# Mutating a minibinder against a bacterial tyrosine kinase

The target is a non-specific protein-tyrosine kinase from Bacillota, or one domain of it. Its site is an exposed strand edge flanked by helices and loops.

Target sequence: MKREHIITVNEPESYISESYKILRSILSHFNTSEGKRIIMFASAHDDDDKTAVITNLSVSLAQSDMKVLLVEGDFRHPKLYDLFEVPRMPGLTNMIFEKKQLKECVHDIVAIKGLSVLTAGTSPVANLELFARPEFIMLMEEMKTMYDLVLIDVPPIMKYSDGTVLSKSVDGVILVAALDESHKDHLVKTREMLAVVHAKLLGVVVTKSKIKKKDKKY

Starting binder, 69 residues: KKTKWKEITLNYKKGKITKKVKDVEEEDENEFIDESLDEFNKEFDDDDDDDDDDDEYMIKILMKEEEEE

Predicted starting complex, target first:
């Protein structure tokens, strides 16, 4: 695990880590009060801080004694396997196409009790409709039996249809953006695209920072 | 008819932490989100009063509190 890139691990008492604890308490409330277990995190673009948000939130949730599965559903540009220093495969694609069992593909994060990662696996070009497959629906039902919360990362909404397809099958969606002038309009457009398919939007998380790039952390 | 939101803004600048929490009821989600993002952008940019630029970080969390029937 690349500790220096994960602020909730490296600086657990920092201001930024406190913000994730607040988001954690809200999401835990949805889980305990409304039974929401599978939450998709989406962004308009690759550079919208989604990886940092989902990573640090999953760490913070696990630190509060939840059993959390973090799913690398961004099989087009996978980043989580590298961040957590776990094998890229077998992963999600191998479960769907090679009948691997969930427990064979999940990586428990030794340093963070309660956190597990399911990596993207291999991503053959021919499987661009991964989230539409019945095998994936069955997998999500299995995940619900084994974890308190499942957080799913997806490819950017404005570039690929994957997240829009998955959004119809999850319990809720959280939109993430690193906000600047151009990204605001794209966030609104992404929300509109998800509304067309009746995605259950739970919330929006936006960030903005004036911090030296070498000091910016996940 | 109205959707309840919890709006949380955290701002770190000049070694100070400011937290604002608002409970909001809105009829039009798109208008609420758009106005909240405009406010967020304005607050960050308005912070140019003292010439010295310390590290600054803002996060805004807009979360629905109640499930629709």
């Amino acid at each position: 695990m690349k500790r220096e890139h994960i602020i909730t691990v490296n600086e657990p008492e920092s201001y930024i880590s406190e913000s994730y604890k607040i988001l954690r308490s809200i999401l835990s409330h949805f889980n305990t009060s409304e039974g929401k277990r599978i939450i998709m995190f989406a962004s308009a673009h690759d550079d919208d801080d989604k990886t940092a948000v989902i990573t640090n939130l999953s760490v913070s949730l696990a630190q509060s004694d939840m059993k959390v599965l973090l799913v690398e559903g961004d099989f087009r540009h996978p980043k989580l396997y590298d961040l957590f220093e776990v094998p890229r495969m077998p992963g999600l694609t191998n479960m769907i196409f090679e009948k691997k069992q969930l427990k064979e593909c999940v990586h428990d994060i030794v340093a963070i009790k309660g956190l597990s990662v399911l990596t993207a696996g291999t991503s053959p070009v021919a499987n661009l409709e991964l989230f539409a497959r019945p095998e994936f629906i069955m997998l999500m039902e299995e995940m619900k039996t084994m974890y308190d919360l499942v957080l799913i990362d997806v490819p950017p909404i404005m570039k690929y249809s994957d997240g829009t397809v998955l959004s119809k099958s999850v319990d809720g969606v959280i939109l993430v953006a690193a906000l600047d002038e151009s990204h605001k309009d794209h966030l609104v457009k992404t929300r509109e695209m998800l509304a067309v398919v009746h995605a259950k939007l739970l919330g929006v998380v936006v960030t903005k920072s004036k911090i030296k790039k070498k000091d910016k952390k996940y | 008819k109205k959707t309840k939101w919890k709006e949380i803004t955290l701002n770190y600048k000049k070694g100070k932490i400011t937290k604002k929490v608002k409970d909001v009821e809105e009829e039009d989600e798109n208008e609420f989100i758009d106005e909240s993002l405009d406010e967020f952008n304005k607050e960050f940019d308005d912070d140019d009063d003292d010439d010295d630029d310390d590290d600054e970080y803002m996060i805004k969390i807009l979360m629905k509190e109640e499930e629709e029937e």

Every structure and change in binding here is computed; none comes from an experiment. Each variant is built on the best design so far, called the template. Mutated residues belong to the binder, and the partners they touch belong to the target.

## 1. Positions 38 and 61

Asp38 forms a salt bridge with target Lys184, and Ile61 touches Leu23. With asparagine in place of Asp38 and lysine in place of Ile61, does the variant retain, exceed or fall short of the template's binding?

Prediction: It falls far short, and no reliable bound arrangement emerges. Burying a charge against leucine is probably costly, as may be neutralizing Asp38.

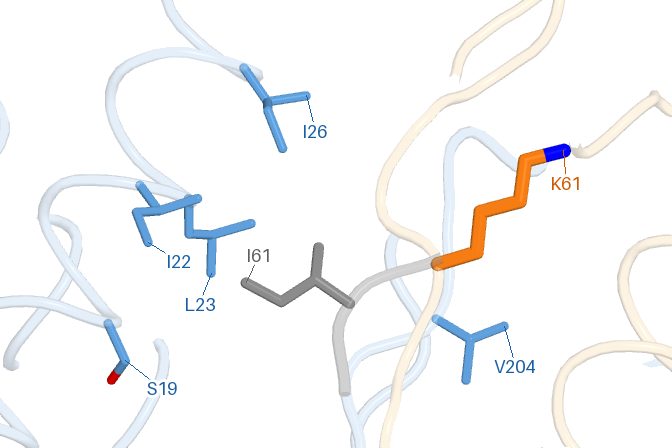
Lysine (orange) in place of Ile61 (gray), overlaid on the template's pose, with target Ile22, Leu23 and Ile26 (blue). Each close-up shows one of several predicted models, with close polar atoms joined by dashes; the text follows the consensus of the predictions, so the two can differ.

## 2. Positions 34 and 60

Asp34 also pairs with target Lys184, while Lys60 lies against Val206. Does binding survive intact with asparagine in place of Asp34 and valine in place of Lys60?

Prediction: No, it weakens. Asn34 only grazes Lys184, and Val60 keeps the backbone hydrogen bond to Val206 but not the packing. Either loss could be responsible.

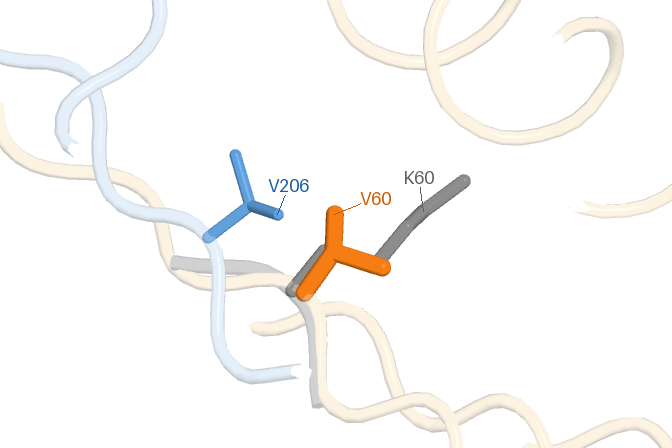
Valine in place of Lys60, with target Val206.

## 3. Positions 12, 62 and 64

Tyr12 touches target Tyr15; Leu62 and Lys64 pair backbones with Val204 and Leu202. How would binding shift with alanine in place of Tyr12, phenylalanine in place of Leu62 and leucine in place of Lys64?

Prediction: It would likely weaken greatly. The new residues add contacts with Ile16, Val206 and Leu201, respectively, while binder Phe40 and Ile59 lose some strand contact. These shifts do not readily explain so large a decline.

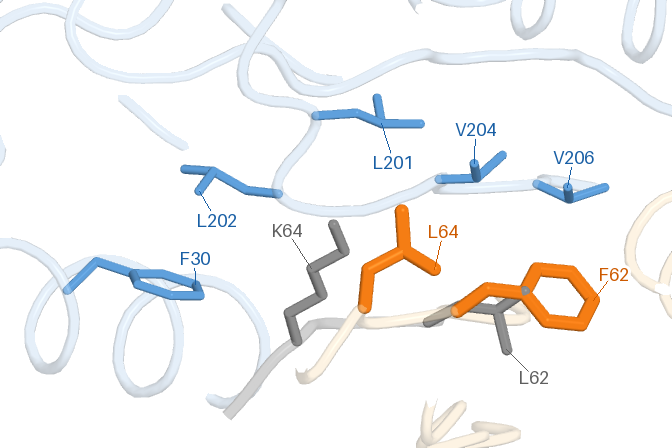
Phenylalanine in place of Leu62 and leucine in place of Lys64, with target Leu201, Leu202, Val204 and Val206.

## 4. Positions 34, 37 and 38

Asp34 and Asp38 hold target Lys184, and Leu37 nestles among Leu179, Lys184 and Val206. Might a variant with glutamate in place of all three bind more poorly?

Prediction: Yes, much poorer binding is expected, with no dependable pose. Glutamate preserves the aspartates' charge, so the likelier culprit is an acid in leucine's nonpolar seat.

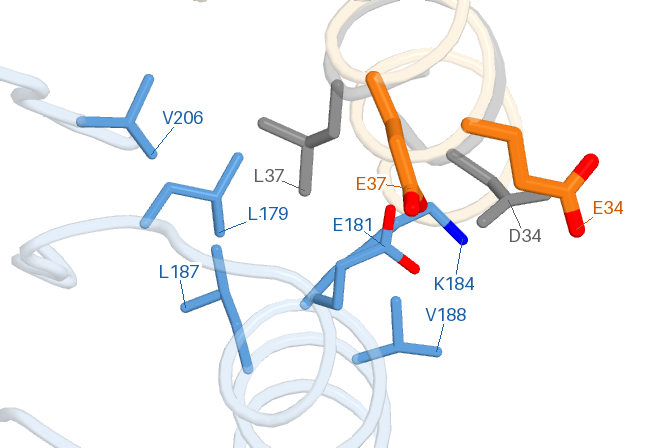
Glutamate in place of Leu37 and Asp34, overlaid on the template's pose, with target Leu179, Lys184 and Val206.

## 5. Positions 44 and 59

Phe44 lies along target Lys208 to Lys210; Ile59 touches Ser19, Val205 and Thr207. With tyrosine in place of Phe44 and lysine in place of Ile59, should we expect improvement?

Prediction: No, expect a decline. Tyr44 meets Leu179 and Lys208, while Lys59 trades isoleucine's partners for Val206 and Lys208. The space at 59 may be unsuited to a charge.

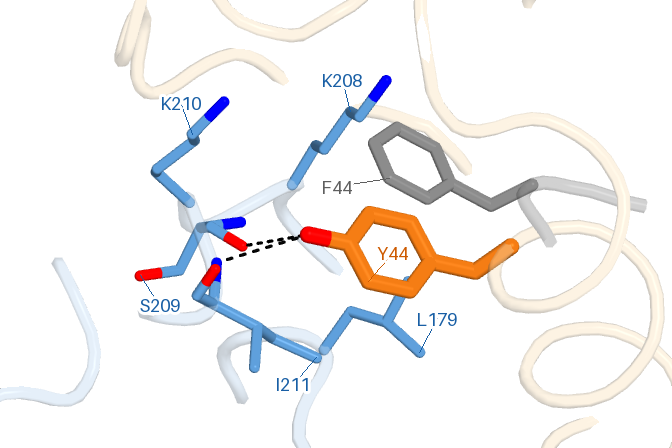
Tyrosine in place of Phe44, with target Leu179 and Lys208 to Ile211.

## 6. Positions 29 and 56

Glu29 forms a salt bridge with target Arg191, and Glu56 pairs backbones with Lys210. With asparagine in place of Glu29 and arginine in place of Glu56, does binding match, exceed or fall short of the template's?

Prediction: It roughly matches, and the template stays. Asn29 lets go of Arg191, but binder Asp34 takes it up, perhaps compensating. Arg56 keeps the backbone bond, which needs no particular charge.

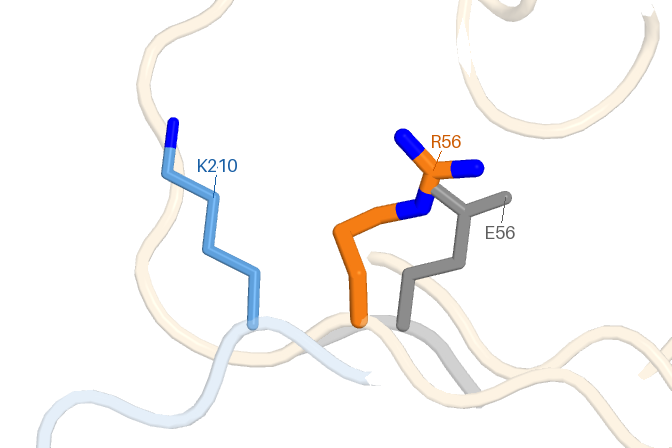
Arginine in place of Glu56, with target Lys210.

## 7. Positions 37, 40 and 56

Leu37 and Phe40 together cover target Leu179 and Val206; Glu56 bonds to Lys210. Does binding survive valine in place of Leu37, glutamine in place of Phe40 and serine in place of Glu56?

Prediction: No, it weakens sharply, and the binder cannot be placed with confidence. A shorter residue at 37 and a polar one at 40 probably leave the hydrophobic patch poorly covered.

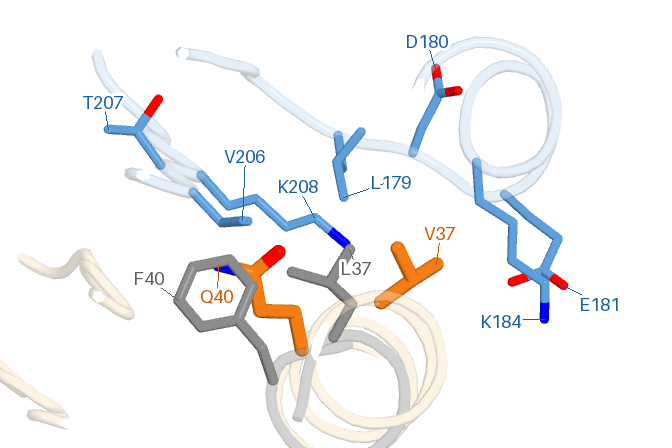
Glutamine in place of Phe40 and valine in place of Leu37, with target Leu179 and Val206.

## 8. Positions 44 and 57

Phe44 follows target Lys208 to Lys210, and Tyr57 touches Tyr15, Ile16 and Thr207. How would binding shift with methionine in place of Phe44 and phenylalanine in place of Tyr57?

Prediction: It would probably not shift, and neither mutation is kept. Both residues retain their partners, suggesting that the ring at 44 and the hydroxyl at 57 are dispensable.

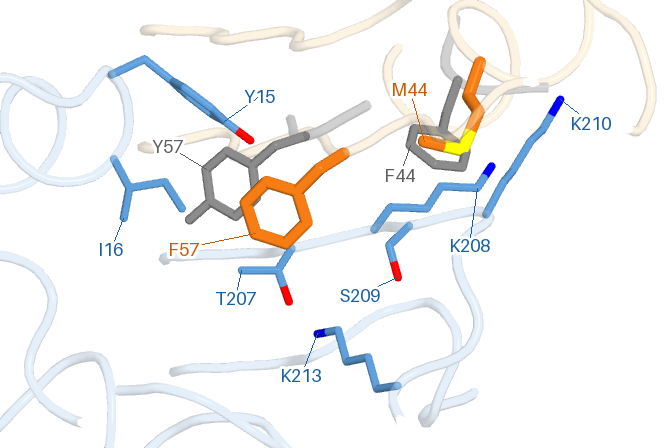
Phenylalanine in place of Tyr57 and methionine in place of Phe44, with target Tyr15, Ile16 and Thr207 to Lys210.

## 9. Positions 10, 29 and 40

Leu10 touches target Ser19 and Ile22, Glu29 pairs with Arg191, and Phe40 spans Leu179 and Val206 to Lys208. Might binding suffer with valine in place of Leu10, glutamine in place of Glu29 and isoleucine in place of Phe40?

Prediction: Yes, far poorer binding is expected. Val10 loses Ile22, Gln29 loses the salt bridge, and Ile40 misses Val206 and Thr207. Since variant 6 tolerates losing Glu29, the smaller hydrophobic residues seem likelier causes.

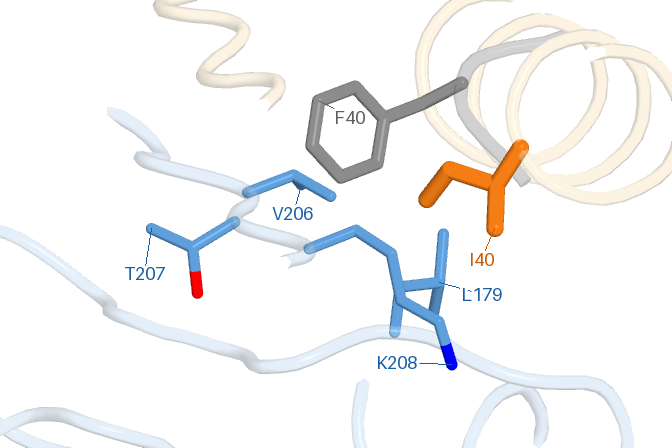
Isoleucine in place of Phe40, the template overlaid on the new pose, with target Leu179 and Val206 to Lys208.

## 10. Positions 30 and 59

Asn30 hydrogen-bonds to target Arg191; Ile59 sits among Ser19, Val205 and Thr207. With serine in place of Asn30 and methionine in place of Ile59, should we expect improvement?

Prediction: Yes, and this variant becomes the template. Ser30 bonds to Glu192 instead, while Met59 keeps isoleucine's partners and adds Tyr20. A long, uncharged chain may fill this space better, though either mutation could contribute.

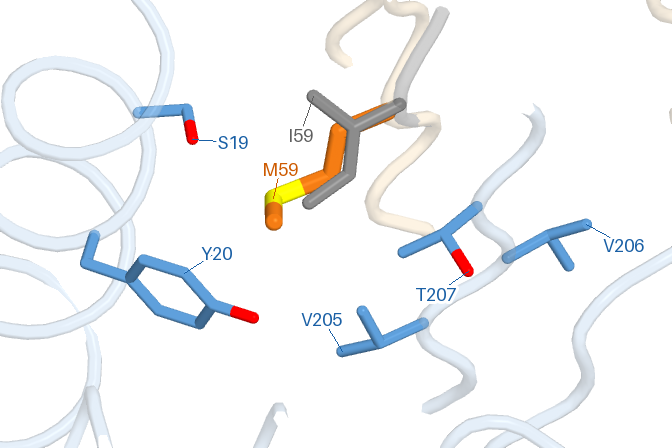
Methionine in place of Ile59, with target Ser19, Tyr20, Val205 and Thr207.

## 11. Positions 44, 51 and 66

Phe44 lines target Lys208 to Lys210, Asp51 brushes Lys212, and Glu66 sits against the like-charged Glu34. With alanine in place of Phe44, serine in place of Asp51 and isoleucine in place of Glu66, does the variant retain, exceed or fall short of the template's binding?

Prediction: It retains it, and the template stands. Ala44 touches only Lys208, Ser51 has no lasting partner, and Ile66 meets His29, Phe30 and Glu34. These positions may matter little, or gains may offset losses.

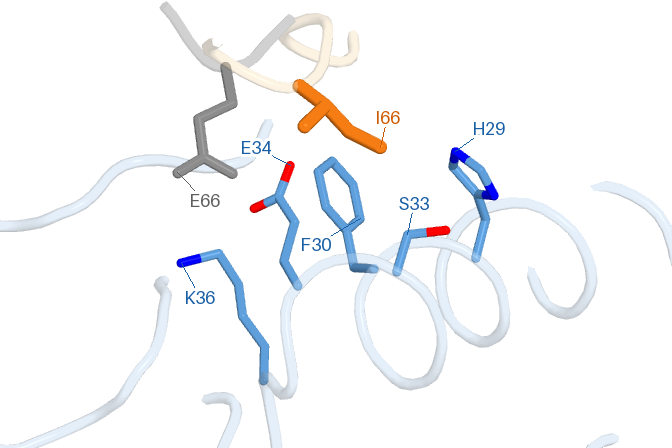
Isoleucine in place of Glu66, with target His29, Phe30 and Glu34.

## 12. Positions 40 and 44

Phe40 and Phe44 together cover target Leu179 and Val206 to Lys210. Does binding survive intact with tyrosine in place of Phe40 and leucine in place of Phe44?

Prediction: No, it weakens. Tyr40 loses Thr207 and Lys208, and Leu44 keeps only Lys208. Because position 44 accepts even alanine in variant 11, the added hydroxyl at 40 is the stronger suspect.

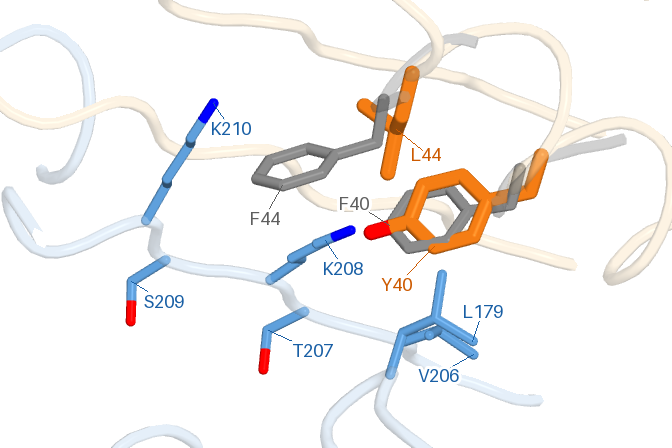
Tyrosine in place of Phe40 and leucine in place of Phe44, with target Leu179 and Val206 to Lys210.

## 13. Positions 55 and 66

Asp55 touches target Ile211 and bonds to the Lys212 backbone; Glu66 neighbors Glu34. How would binding shift with glutamate in place of Asp55 and aspartate in place of Glu66?

Prediction: Probably very little, so the template remains. Glu55 only skims the target, and Asp66 still leaves an acid near Glu34. The lost loop contacts appear to count for little.

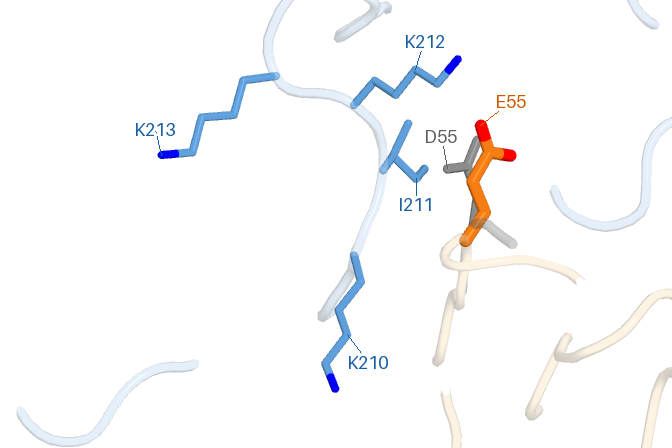
Glutamate in place of Asp55, with target Lys210 to Lys213.

## 14. Positions 37 and 40

Leu37 and Phe40 share target Leu179 and Val206, with Phe40 also reaching Thr207 and Lys208. Might binding be poorer with tryptophan in place of Leu37 and isoleucine in place of Phe40?

Prediction: Yes, poorer binding is expected. Trp37 spreads to Ala177, Asp180 and His183 but leaves Val206, while Ile40 misses Thr207 and Lys208. Extra contact elsewhere apparently cannot replace a close fit on the strand.

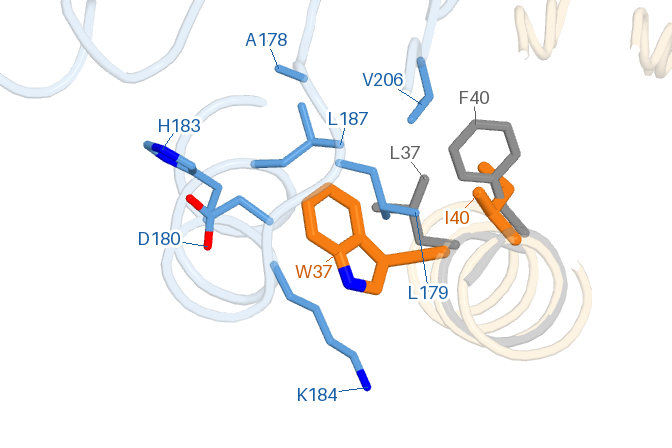
Tryptophan in place of Leu37 and isoleucine in place of Phe40, with target Leu179, His183 and Val206.

## 15. Positions 34, 44 and 64

Asp34 pairs with target Lys184, Phe44 lines Lys208 to Lys210, and Lys64 bonds to Leu202. With tyrosine in place of both Asp34 and Lys64, and leucine in place of Phe44, should we expect improvement?

Prediction: No, expect a steep decline. Tyr34 rests on Lys184 and Val188, Leu44 still meets Lys208 and Lys210, and Tyr64 keeps the backbone bond. The missing salt bridge at 34 is a plausible cause, as in variant 2.

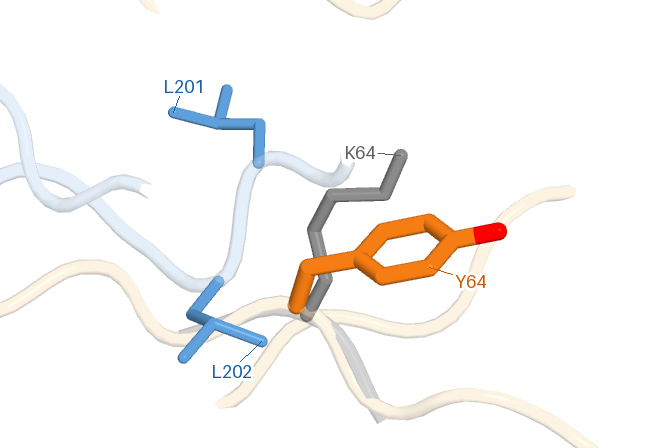
Tyrosine in place of Lys64, with target Leu201 and Leu202.

## 16. Positions 10 and 41

Leu10 touches target Ser19 and Ile22; Asn41 touches Leu179 and hydrogen-bonds to Lys208. With isoleucine in place of Leu10 and leucine in place of Asn41, does the variant retain, exceed or fall short of the template's binding?

Prediction: It exceeds it and becomes the template. Ile10 keeps the same partners, while Leu41 exchanges the hydrogen bond for contact across Leu179, Asp180, Glu181 and Lys184. Widening the helix's hydrophobic face probably helps, though neither mutation is tested alone.

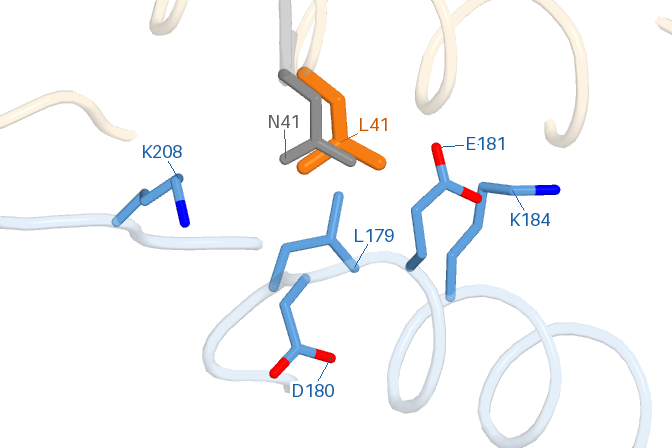
Leucine in place of Asn41, with target Leu179 to Glu181, Lys184 and Lys208.

## 17. Positions 12, 52 and 56

Tyr12 touches target Tyr15, Asp52 grazes Lys210 and Lys212, and Glu56 pairs backbones with Lys210. Does binding survive isoleucine in place of both Tyr12 and Glu56, and proline in place of Asp52?

Prediction: Yes, and it improves, so all three are kept. Ile12 touches Tyr15 and Ile16, Pro52 accepts a backbone hydrogen bond from Lys210, and Ile56 preserves the pairing. Ala12 has the same partners in variant 3, so the gain may instead reflect isoleucine's preference for strands or proline's stiffening of the loop.

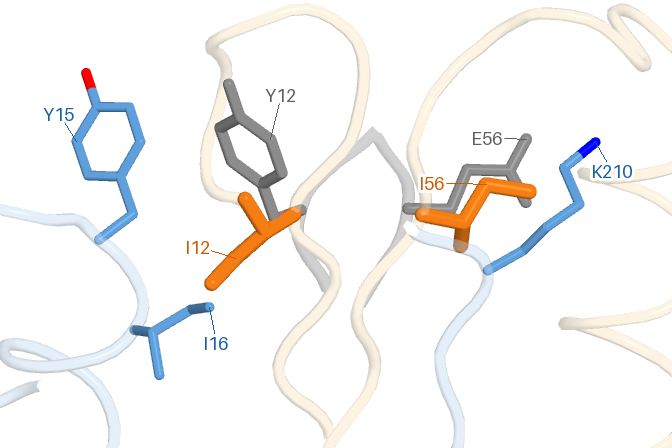
Isoleucine in place of Glu56 and Tyr12, with target Tyr15, Ile16 and Lys210.

## What the target wants

Variant 17 is the best design, with predicted binding far better than the start's. Its mutations are Ile10, Ile12, Ser30, Leu41, Pro52, Ile56 and Met59.

Final sequence: KKTKWKEITINIKKGKITKKVKDVEEEDESEFIDESLDEFLKEFDDDDDDDPDDDIYMMKILMKEEEEE

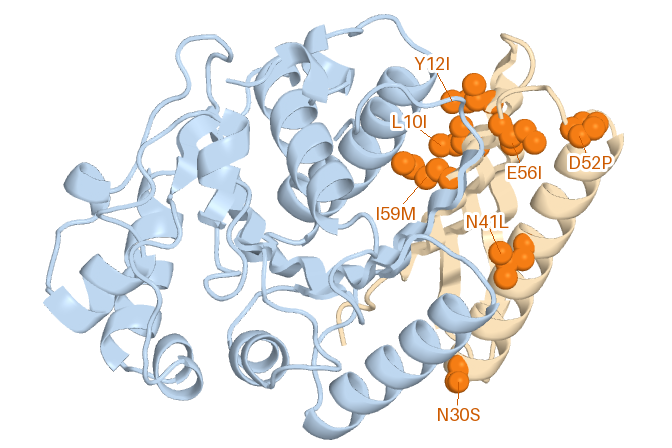
The final complex, target pale blue and binder pale orange, with side chains that differ from the start as orange spheres.

The predictions favor a binder strand, residues 56 to 64, whose backbone pairs with the target between Leu202 and Lys210. Nonpolar side chains suit binder positions 59 and 61, and isoleucines at 10 and 12 suit the target helix running from Tyr15 to Ile22.

On the binder's helix, they favor Leu37, Phe40 and Leu41 over the patch formed by target Leu179 and Val206, with binder Asp34 and Asp38 holding target Lys184. Binder positions 29, 44, 55, 56 and 66 appear more forgiving.

They disfavor charges at binder positions 37, 59 and 61, neutral residues at 34 and 38, and every replacement tried for Phe40. Because the mutations always come in groups, each of these preferences remains an inference.